# Shaping a minibinder against a bacterial cupin

The target is a bacterial cupin type-2 domain-containing protein: MVNRVPFQAPTSSRPGVHLHEADFTAFGAGRVPFEGGRFTLEPGATSKPDTHQVSECWMIAGGSGLLTYDGAEHPVTAGDYVFFEPQKTHFIHNNGAELLTIHTVWWLEQG

The starting binder has 68 residues: SAEAARRMDELAELKEQYVERLEQAAGDPDAREDIARLDGQMRELFAGLQTDHPEEVLRSVIRRSVQV

This is the structural model for those sequences.
């Protein structure tokens, strides 16, 4: 038997952008030291710019996009992992023809 | 606690203002000043939550931190 992580119903704050948050509390509160989810962008969609004190890692599972991180643009494609430092603003635009699928995890670093 | 919940709501509101000003930012020097101010306010509020409500930060604030 494998412990599959349950995902919550999708939410969307922008056209063509959908977030499915994972529920890691299913294995006990605090046991998994990060949160995470999966989000998708339809072609032409742009994610809402985000800034937060947690660290975050995006793992590009499919498609490609143009990432803006800390004011600079970076093309990304399936297979890429990108790490976001606390309070660095980031968003991504799907400038391709395919669905852009990103898995993400985020956590609070302990000093 | 109700205190931590209010502070988390305030943090969410500051993020919304920050994002709104970022979207307005091209060519507006007042936007840059506002962005810097909001960034400082977010950092200070988060630090206060960590100090006053450390367990709630680990459970609720982290969960609510990311948007797309």
């Amino acid at each position: 038997m494998v412990n599959r992580v349950p995902f919550q119903a999708p939410t969307s704050s922008r056209p063509g952008v959908h977030l499915h948050e994972a529920d890691f509390t299913a294995f006990g509160a605090g046991r998994v030291p990060f949160e995470g989810g999966r989000f998708t962008l339809e072609p032409g969609a742009t994610s809402k710019p985000d800034t937060h004190q947690v660290s975050e890692c995006w793992m590009i599972a499919g498609g490609s996009g143009l990432l803006t991180y800390d004011g600079a643009e970076h093309p990304v494609t399936a297979g890429d992992y990108v790490f976001f430092e606390p309070q660095k603003t980031h968003f991504i635009h799907n400038n391709g023809a395919e669905l852009l699928t990103i898995h993400t995890v985020w956590w609070l670093e302990q000093g | 606690s109700a205190e931590a919940a209010r502070r988390m709501d305030e943090l969410a509101e500051l993020k919304e203002q920050y994002v709104e000003r970022l979207e307005q930012a091209a060519g507006d020097p007042d936007a840059r000043e506002d962005i810097a101010r909001l960034d400082g306010q977010m950092r200070e509020l988060f630090a206060g939550l960590q100090t006053d409500h450390p367990e709630e930060v680990l459970r609720s604030v982290i969960r609510r931190s990311v948007q797309v």

Binder helix 1 lies along the target's K48–T51 loop, helix 2 faces target Q53, Q87 and L108, and helix 3 meets target E35, V54 and W106. A short tail reaches toward target V17, L19 and F39.

Every structure and effect here is predicted, with no input from binding measurements. Each mutant is built on and compared with the best design so far, the working design. Mutations always refer to the binder.

## Helix 2 and its neighbours

Binder D39 hydrogen-bonds to target Q87, while binder M42 grazes target T51 and Q87. What does D39S/M42F do?

Prediction: binding is sharply reduced, and no reliable pose emerges. Serine may be too short to bond, or phenylalanine too bulky to fit.

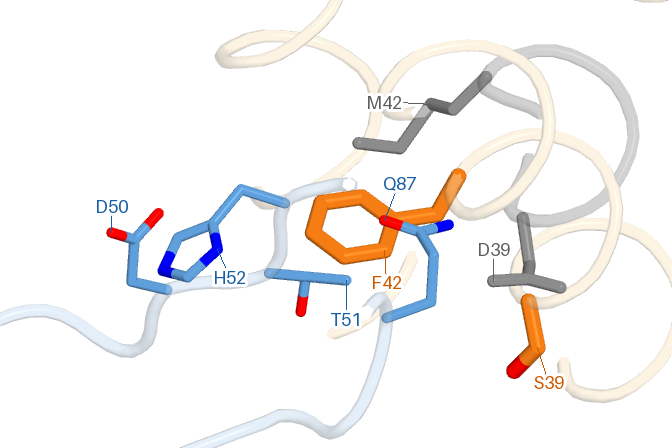
D39S/M42F overlaid on the earlier pose near target T51 and Q87, with old side chains gray, new ones orange and target residues blue. The close-ups each come from a single predicted structure, whose polar contacts are dashed; the text counts only contacts that most of the models share.

Binder F46 rests on target Q53 and L108, and binder S65 on target V54. How does F46N/S65A fare?

Prediction: the modelled interface deteriorates badly, leaving the pose uncertain. Losing a nonpolar ring beside a leucine could matter, as could losing the serine hydroxyl.

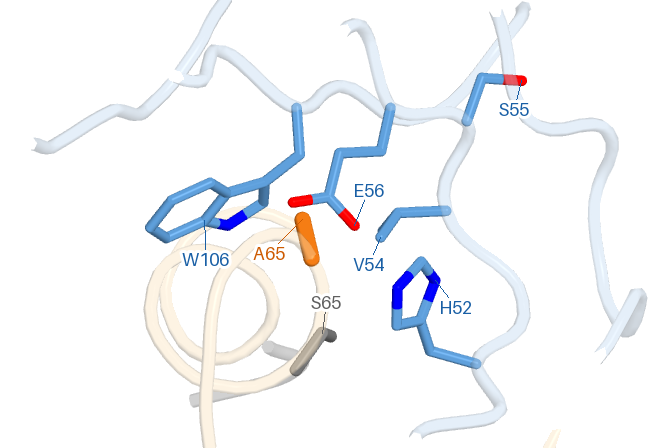
S65A overlaid on the earlier pose near target H52, V54 and W106.

## Around the target's P49–T51 loop

Binder V19 touches target P49, while binder L58 has no lasting contact. What follows from V19L/L58Q?

Prediction: binding is improved, and this becomes the working design. Binder L19 spans target P49, D50 and T51, and binder Q58 brushes target L108 and Q110, though binder R63 loses its salt bridge to target D23. Leucine's longer reach plausibly helps, but the mutations are not tested separately.

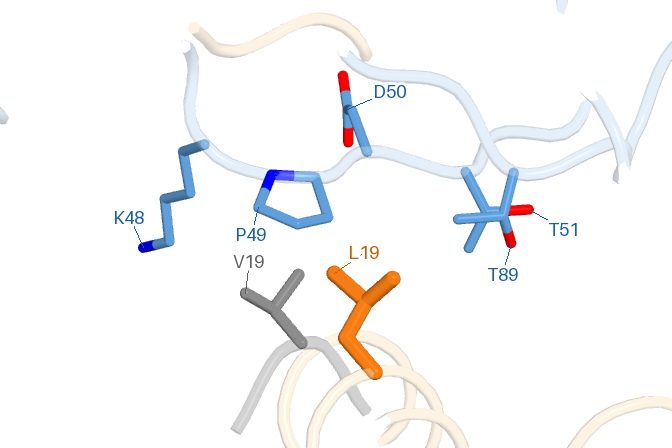
V19L beside target P49, D50 and T51.

Binder E23 skims target P49, and binder M42 skims target T51, Q53 and Q87. What about E23S/M42I?

Prediction: binding is reduced. The serine makes no steady contact and the isoleucine misses target T51. Binder D39 also loses its bond to target Q87, and binder R63 its packing on target E35. Shorter side chains may leave the interface looser.

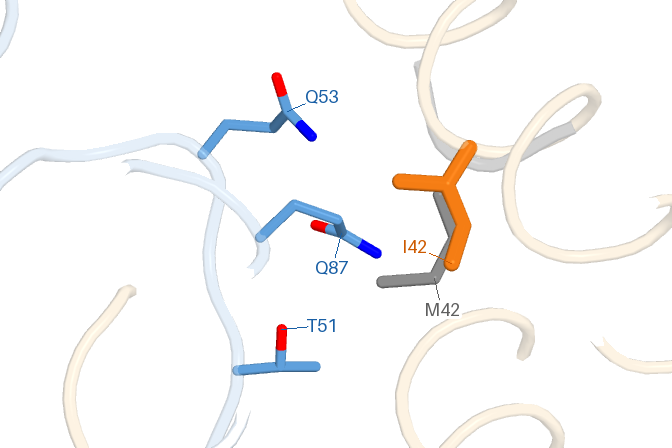
M42I near target T51, Q53 and Q87.

## The binder's C-terminal end

Binder R63 forms a salt bridge with target E35. Binder V68 nestles against target V17, L19 and F39, its backbone bonded to target K48. What happens with R63H/V68E?

Prediction: the modelled interface deteriorates severely, with no dependable pose. Glutamate would bring charge into a greasy patch, and histidine is a poor substitute in a salt bridge.

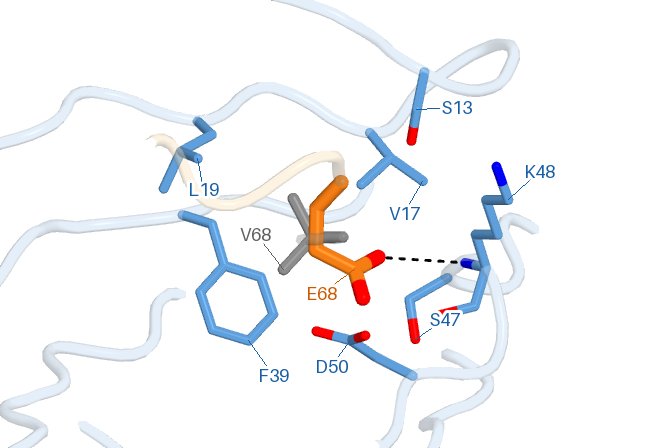
V68E near target V17, L19 and F39.

F46Y/S65T adds a hydroxyl to the ring on target Q53 and L108, and a methyl to the serine on target V54. How is it received?

Prediction: binding is greatly reduced, and the binder finds no convincing placement. Either site may have little room for an extra group.

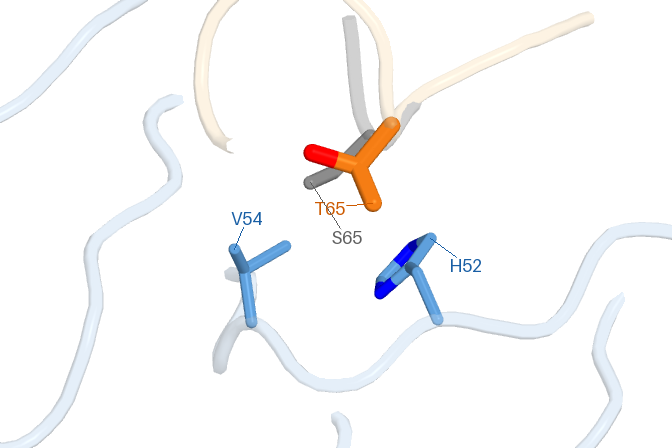
S65T beside target H52 and V54.

## Facing target Q53, Q87 and L108

F46R/Q58L replaces that same ring and the glutamine brushing target L108 and Q110. What is the effect?

Prediction: the modelled interface deteriorates steeply, without a trustworthy pose. The starting design docks with leucine at 58, so charge at 46 is a plausible problem, though it is not isolated.

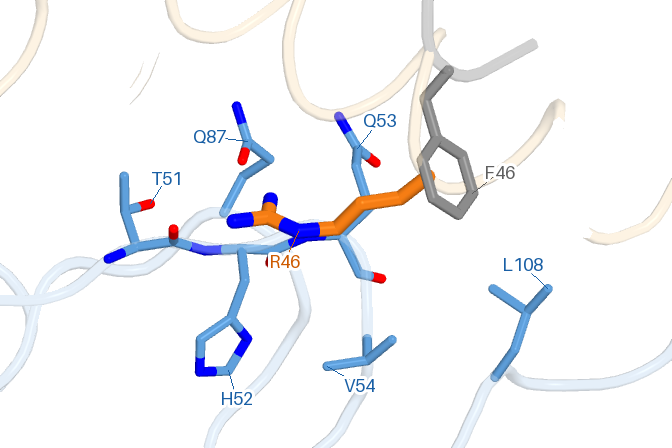
F46R overlaid on the earlier pose near target Q53, V54 and L108.

Binder D39 bonds to target Q87, while binder R59 has no steady partner. Where does D39T/R59V lead?

Prediction: binding is much reduced, and the pose is unresolved. Both new residues branch close to the backbone, which can unsettle helices, and threonine may not keep the bond.

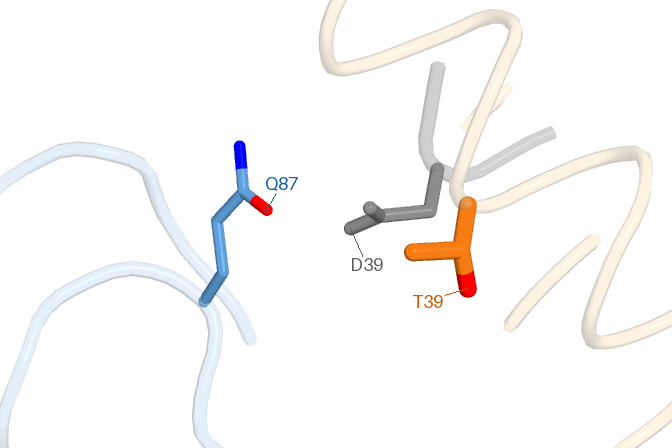
D39T near target Q87.

D39Q/Q50M changes that aspartate again, along with a glutamine resting on target L108. How does it compare?

Prediction: binding is reduced. Binder Q39 bonds to the backbone of target Q87, and binder M50 stays on target L108. Binder Y18 gains a bond to target T89, while binder L19 leaves target T51. These exchanges do not clearly explain the loss.

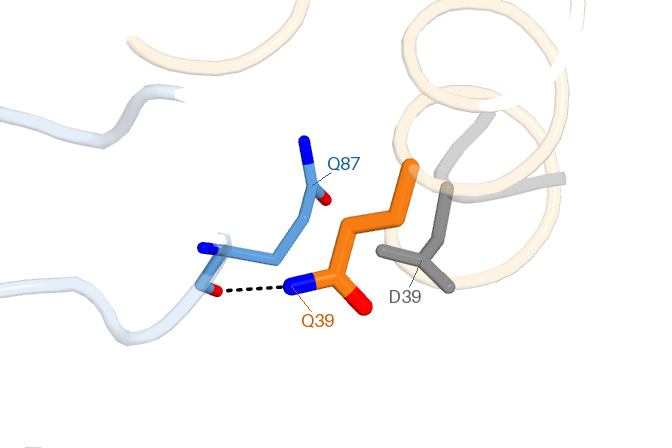
D39Q beside target Q87.

Next to the bond from binder D39 to target Q87, binder R43 lightly touches target Q53 and Q87. What does D39S/R43N bring?

Prediction: the modelled interface deteriorates markedly. The asparagine hydrogen-bonds to both glutamines, while the serine only grazes target Q87. New bonds apparently need not make up for what is removed.

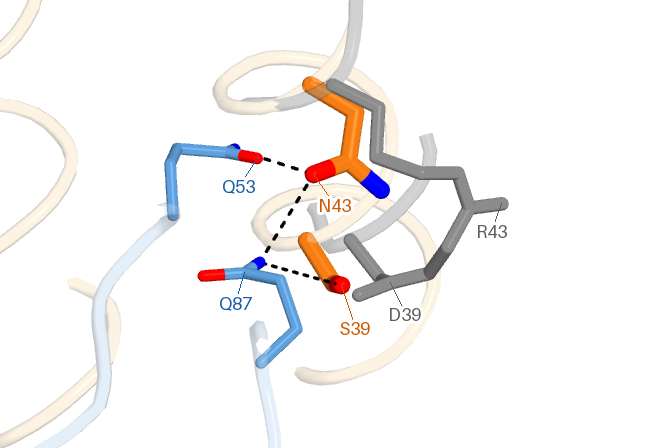
D39S/R43N beside target Q53 and Q87.

F46E/Q58N swaps the ring on target Q53 and L108 and shortens the glutamine near target L108 and Q110. What results?

Prediction: binding is heavily reduced, with no credible pose. A carboxylate would be costly to bury against leucine, although the asparagine may contribute too.

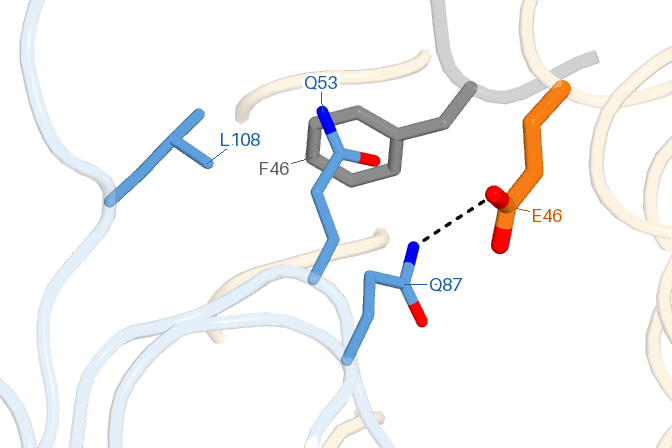
F46E near target Q53, Q87 and L108.

## Target P49 and L108

Binder E23 only skims target P49, and binder Q24 has no regular contact. How does E23F/Q24A perform?

Prediction: the modelled interface improves, giving a new working design. Binder F23 lies against target P49, T89 and F91, a largely nonpolar surface that should suit a ring. Binder A24 stays clear of the target, while binder R59 gains a salt bridge to target E35 and a bond to the backbone of target V32. The gain cannot be assigned to one mutation.

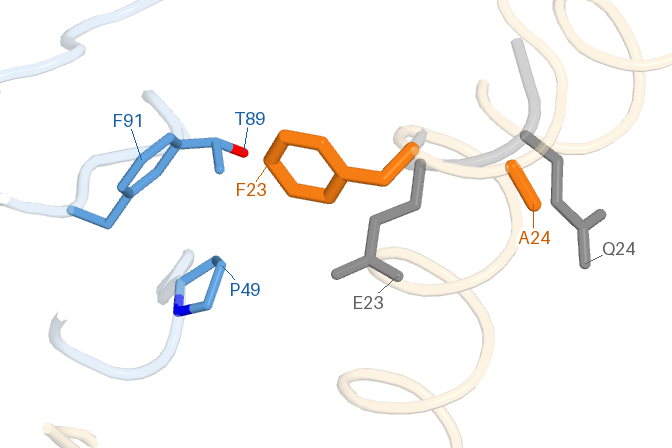
E23F/Q24A with target P49, T89 and F91.

Binder F46 sits on target Q53 and L108, and binder Q50 on the same leucine. What comes of F46M/Q50M?

Prediction: binding is improved, and both mutations join the working design. Binder M46 keeps only target Q53, binder M50 covers target L108, and binder R43 stops packing on target Q87. Flexible, nonpolar methionines may fit better together, though the contacts alone do not explain the gain. Q50M also appears in an earlier mutant predicted to bind less well, so context seems to matter.

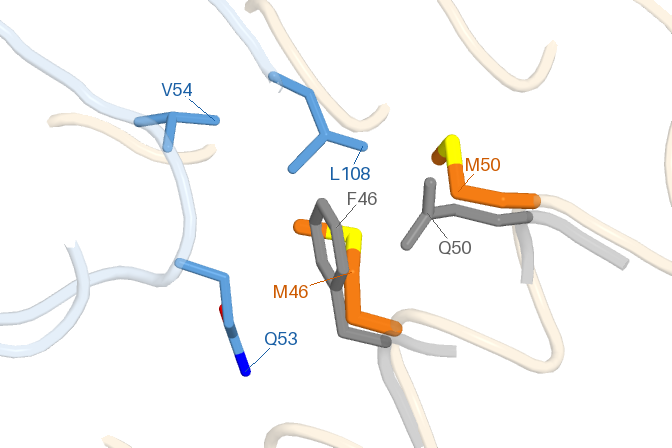
F46M/Q50M beside target Q53, V54 and L108.

## Target E35 and W106

Binder M42 grazes target T51 and Q87, and binder R63 leans on target E35. How does M42Q/R63L turn out?

Prediction: binding is strongly reduced, and no pose is well supported. Leucine removes a positive charge beside an acid, while glutamine makes position 42 more polar. Either could hurt.

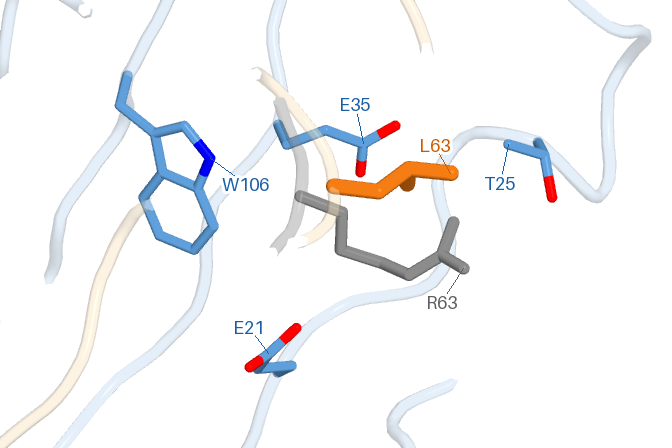
R63L near target E21, E35 and W106.

Binder L19 covers target P49, D50 and T51, and binder V66 contacts target H52, E56 and W106. What does L19V/V66P change?

Prediction: the modelled interface deteriorates drastically, leaving no clear pose. The starting design docks with valine at 19, so proline may be distorting the tail, but the two effects are not separated.

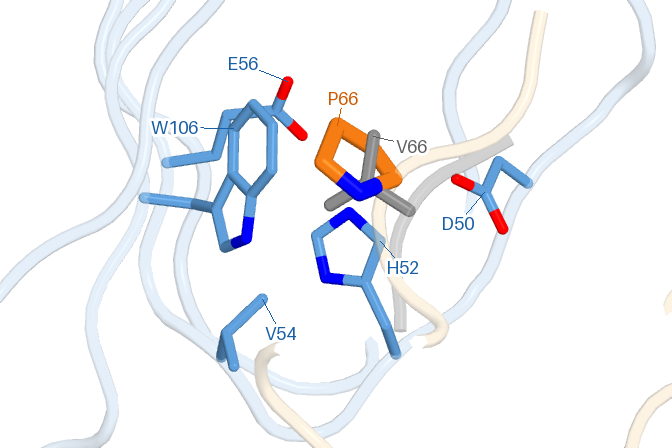
V66P near target H52, E56 and W106.

## The face of helix 1

Binder L19 lies across target P49–T51, with binder L22 on target T89. What is the effect of L19K/L22V?

Prediction: binding is far reduced. Neither new residue holds a contact, binder K15 loses target D50 and T51, and binder F23 leaves target P49. Binder Y18, M42 and M46 pick up target Q87, Q53 and L108, respectively. Helix 1 appears to shift without its two leucines.

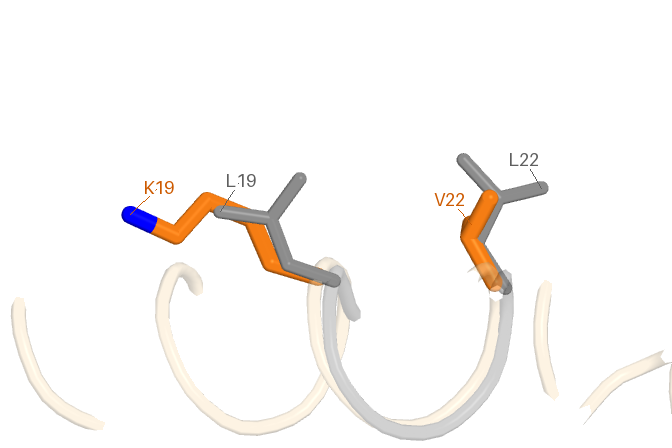
L19K/L22V with the old binder overlaid on the new pose, and no target residue close enough to draw.

Binder Y18 touches target T51, beside binder L19 on target P49–T51. How does Y18F/L19I do?

Prediction: the modelled interface deteriorates substantially. Both residues keep their partners, and binder R43 regains target Q87, so the contacts offer no explanation. The tyrosine hydroxyl or leucine's shape may matter.

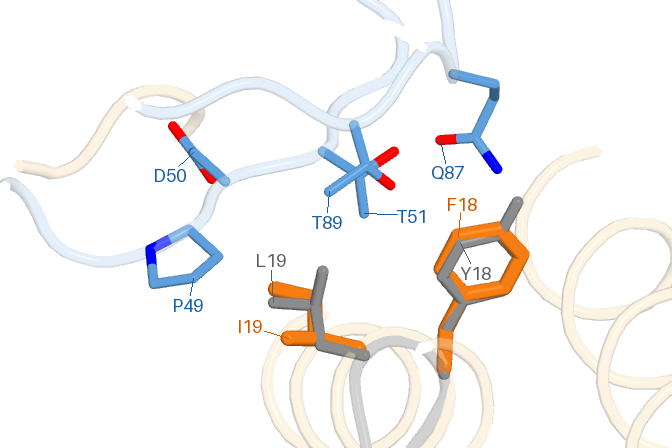
Y18F/L19I near target P49, D50, T51 and T89.

## The assembled interface

The best design carries V19L/E23F/Q24A/F46M/Q50M/L58Q, with a confident pose and predicted binding much improved over the start: SAEAARRMDELAELKEQYLERLFAAAGDPDAREDIARLDGQMRELMAGLMTDHPEEVQRSVIRRSVQV

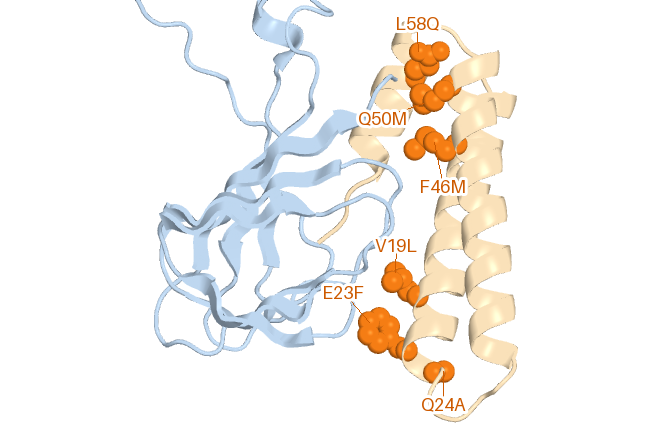
The final complex, with the target pale blue, the binder pale orange and side chains that differ from the start as orange spheres.

## What this target wants

Because mutations come in pairs, single-position preferences are inferences. On binder helix 1, the predictions favor leucines at 19 and 22 and phenylalanine at 23, covering target P49–T51, T89 and F91. Y18 stays beside them, and binder K15 and E16 pair with target D50 and K48.

On helix 2, they favor aspartate at 39 for target Q87, methionines at 46 and 50 for target Q53 and L108, and keeping binder M42 and R43. On helix 3 and the tail, arginines at 59 and 63 face target E35, I62 meets target W106 and L108, and a small serine at 65 sits on target V54. Valines at 66 and 68 supply nonpolar packing, while binder Q67 bonds to the target's P49–D50 stretch.

The predictions argue against polar or charged groups at binder position 46, replacing D39 or R63, charge at 19 or 68, and proline at 66. Even conservative swaps at 18, 19 and 65 call for caution.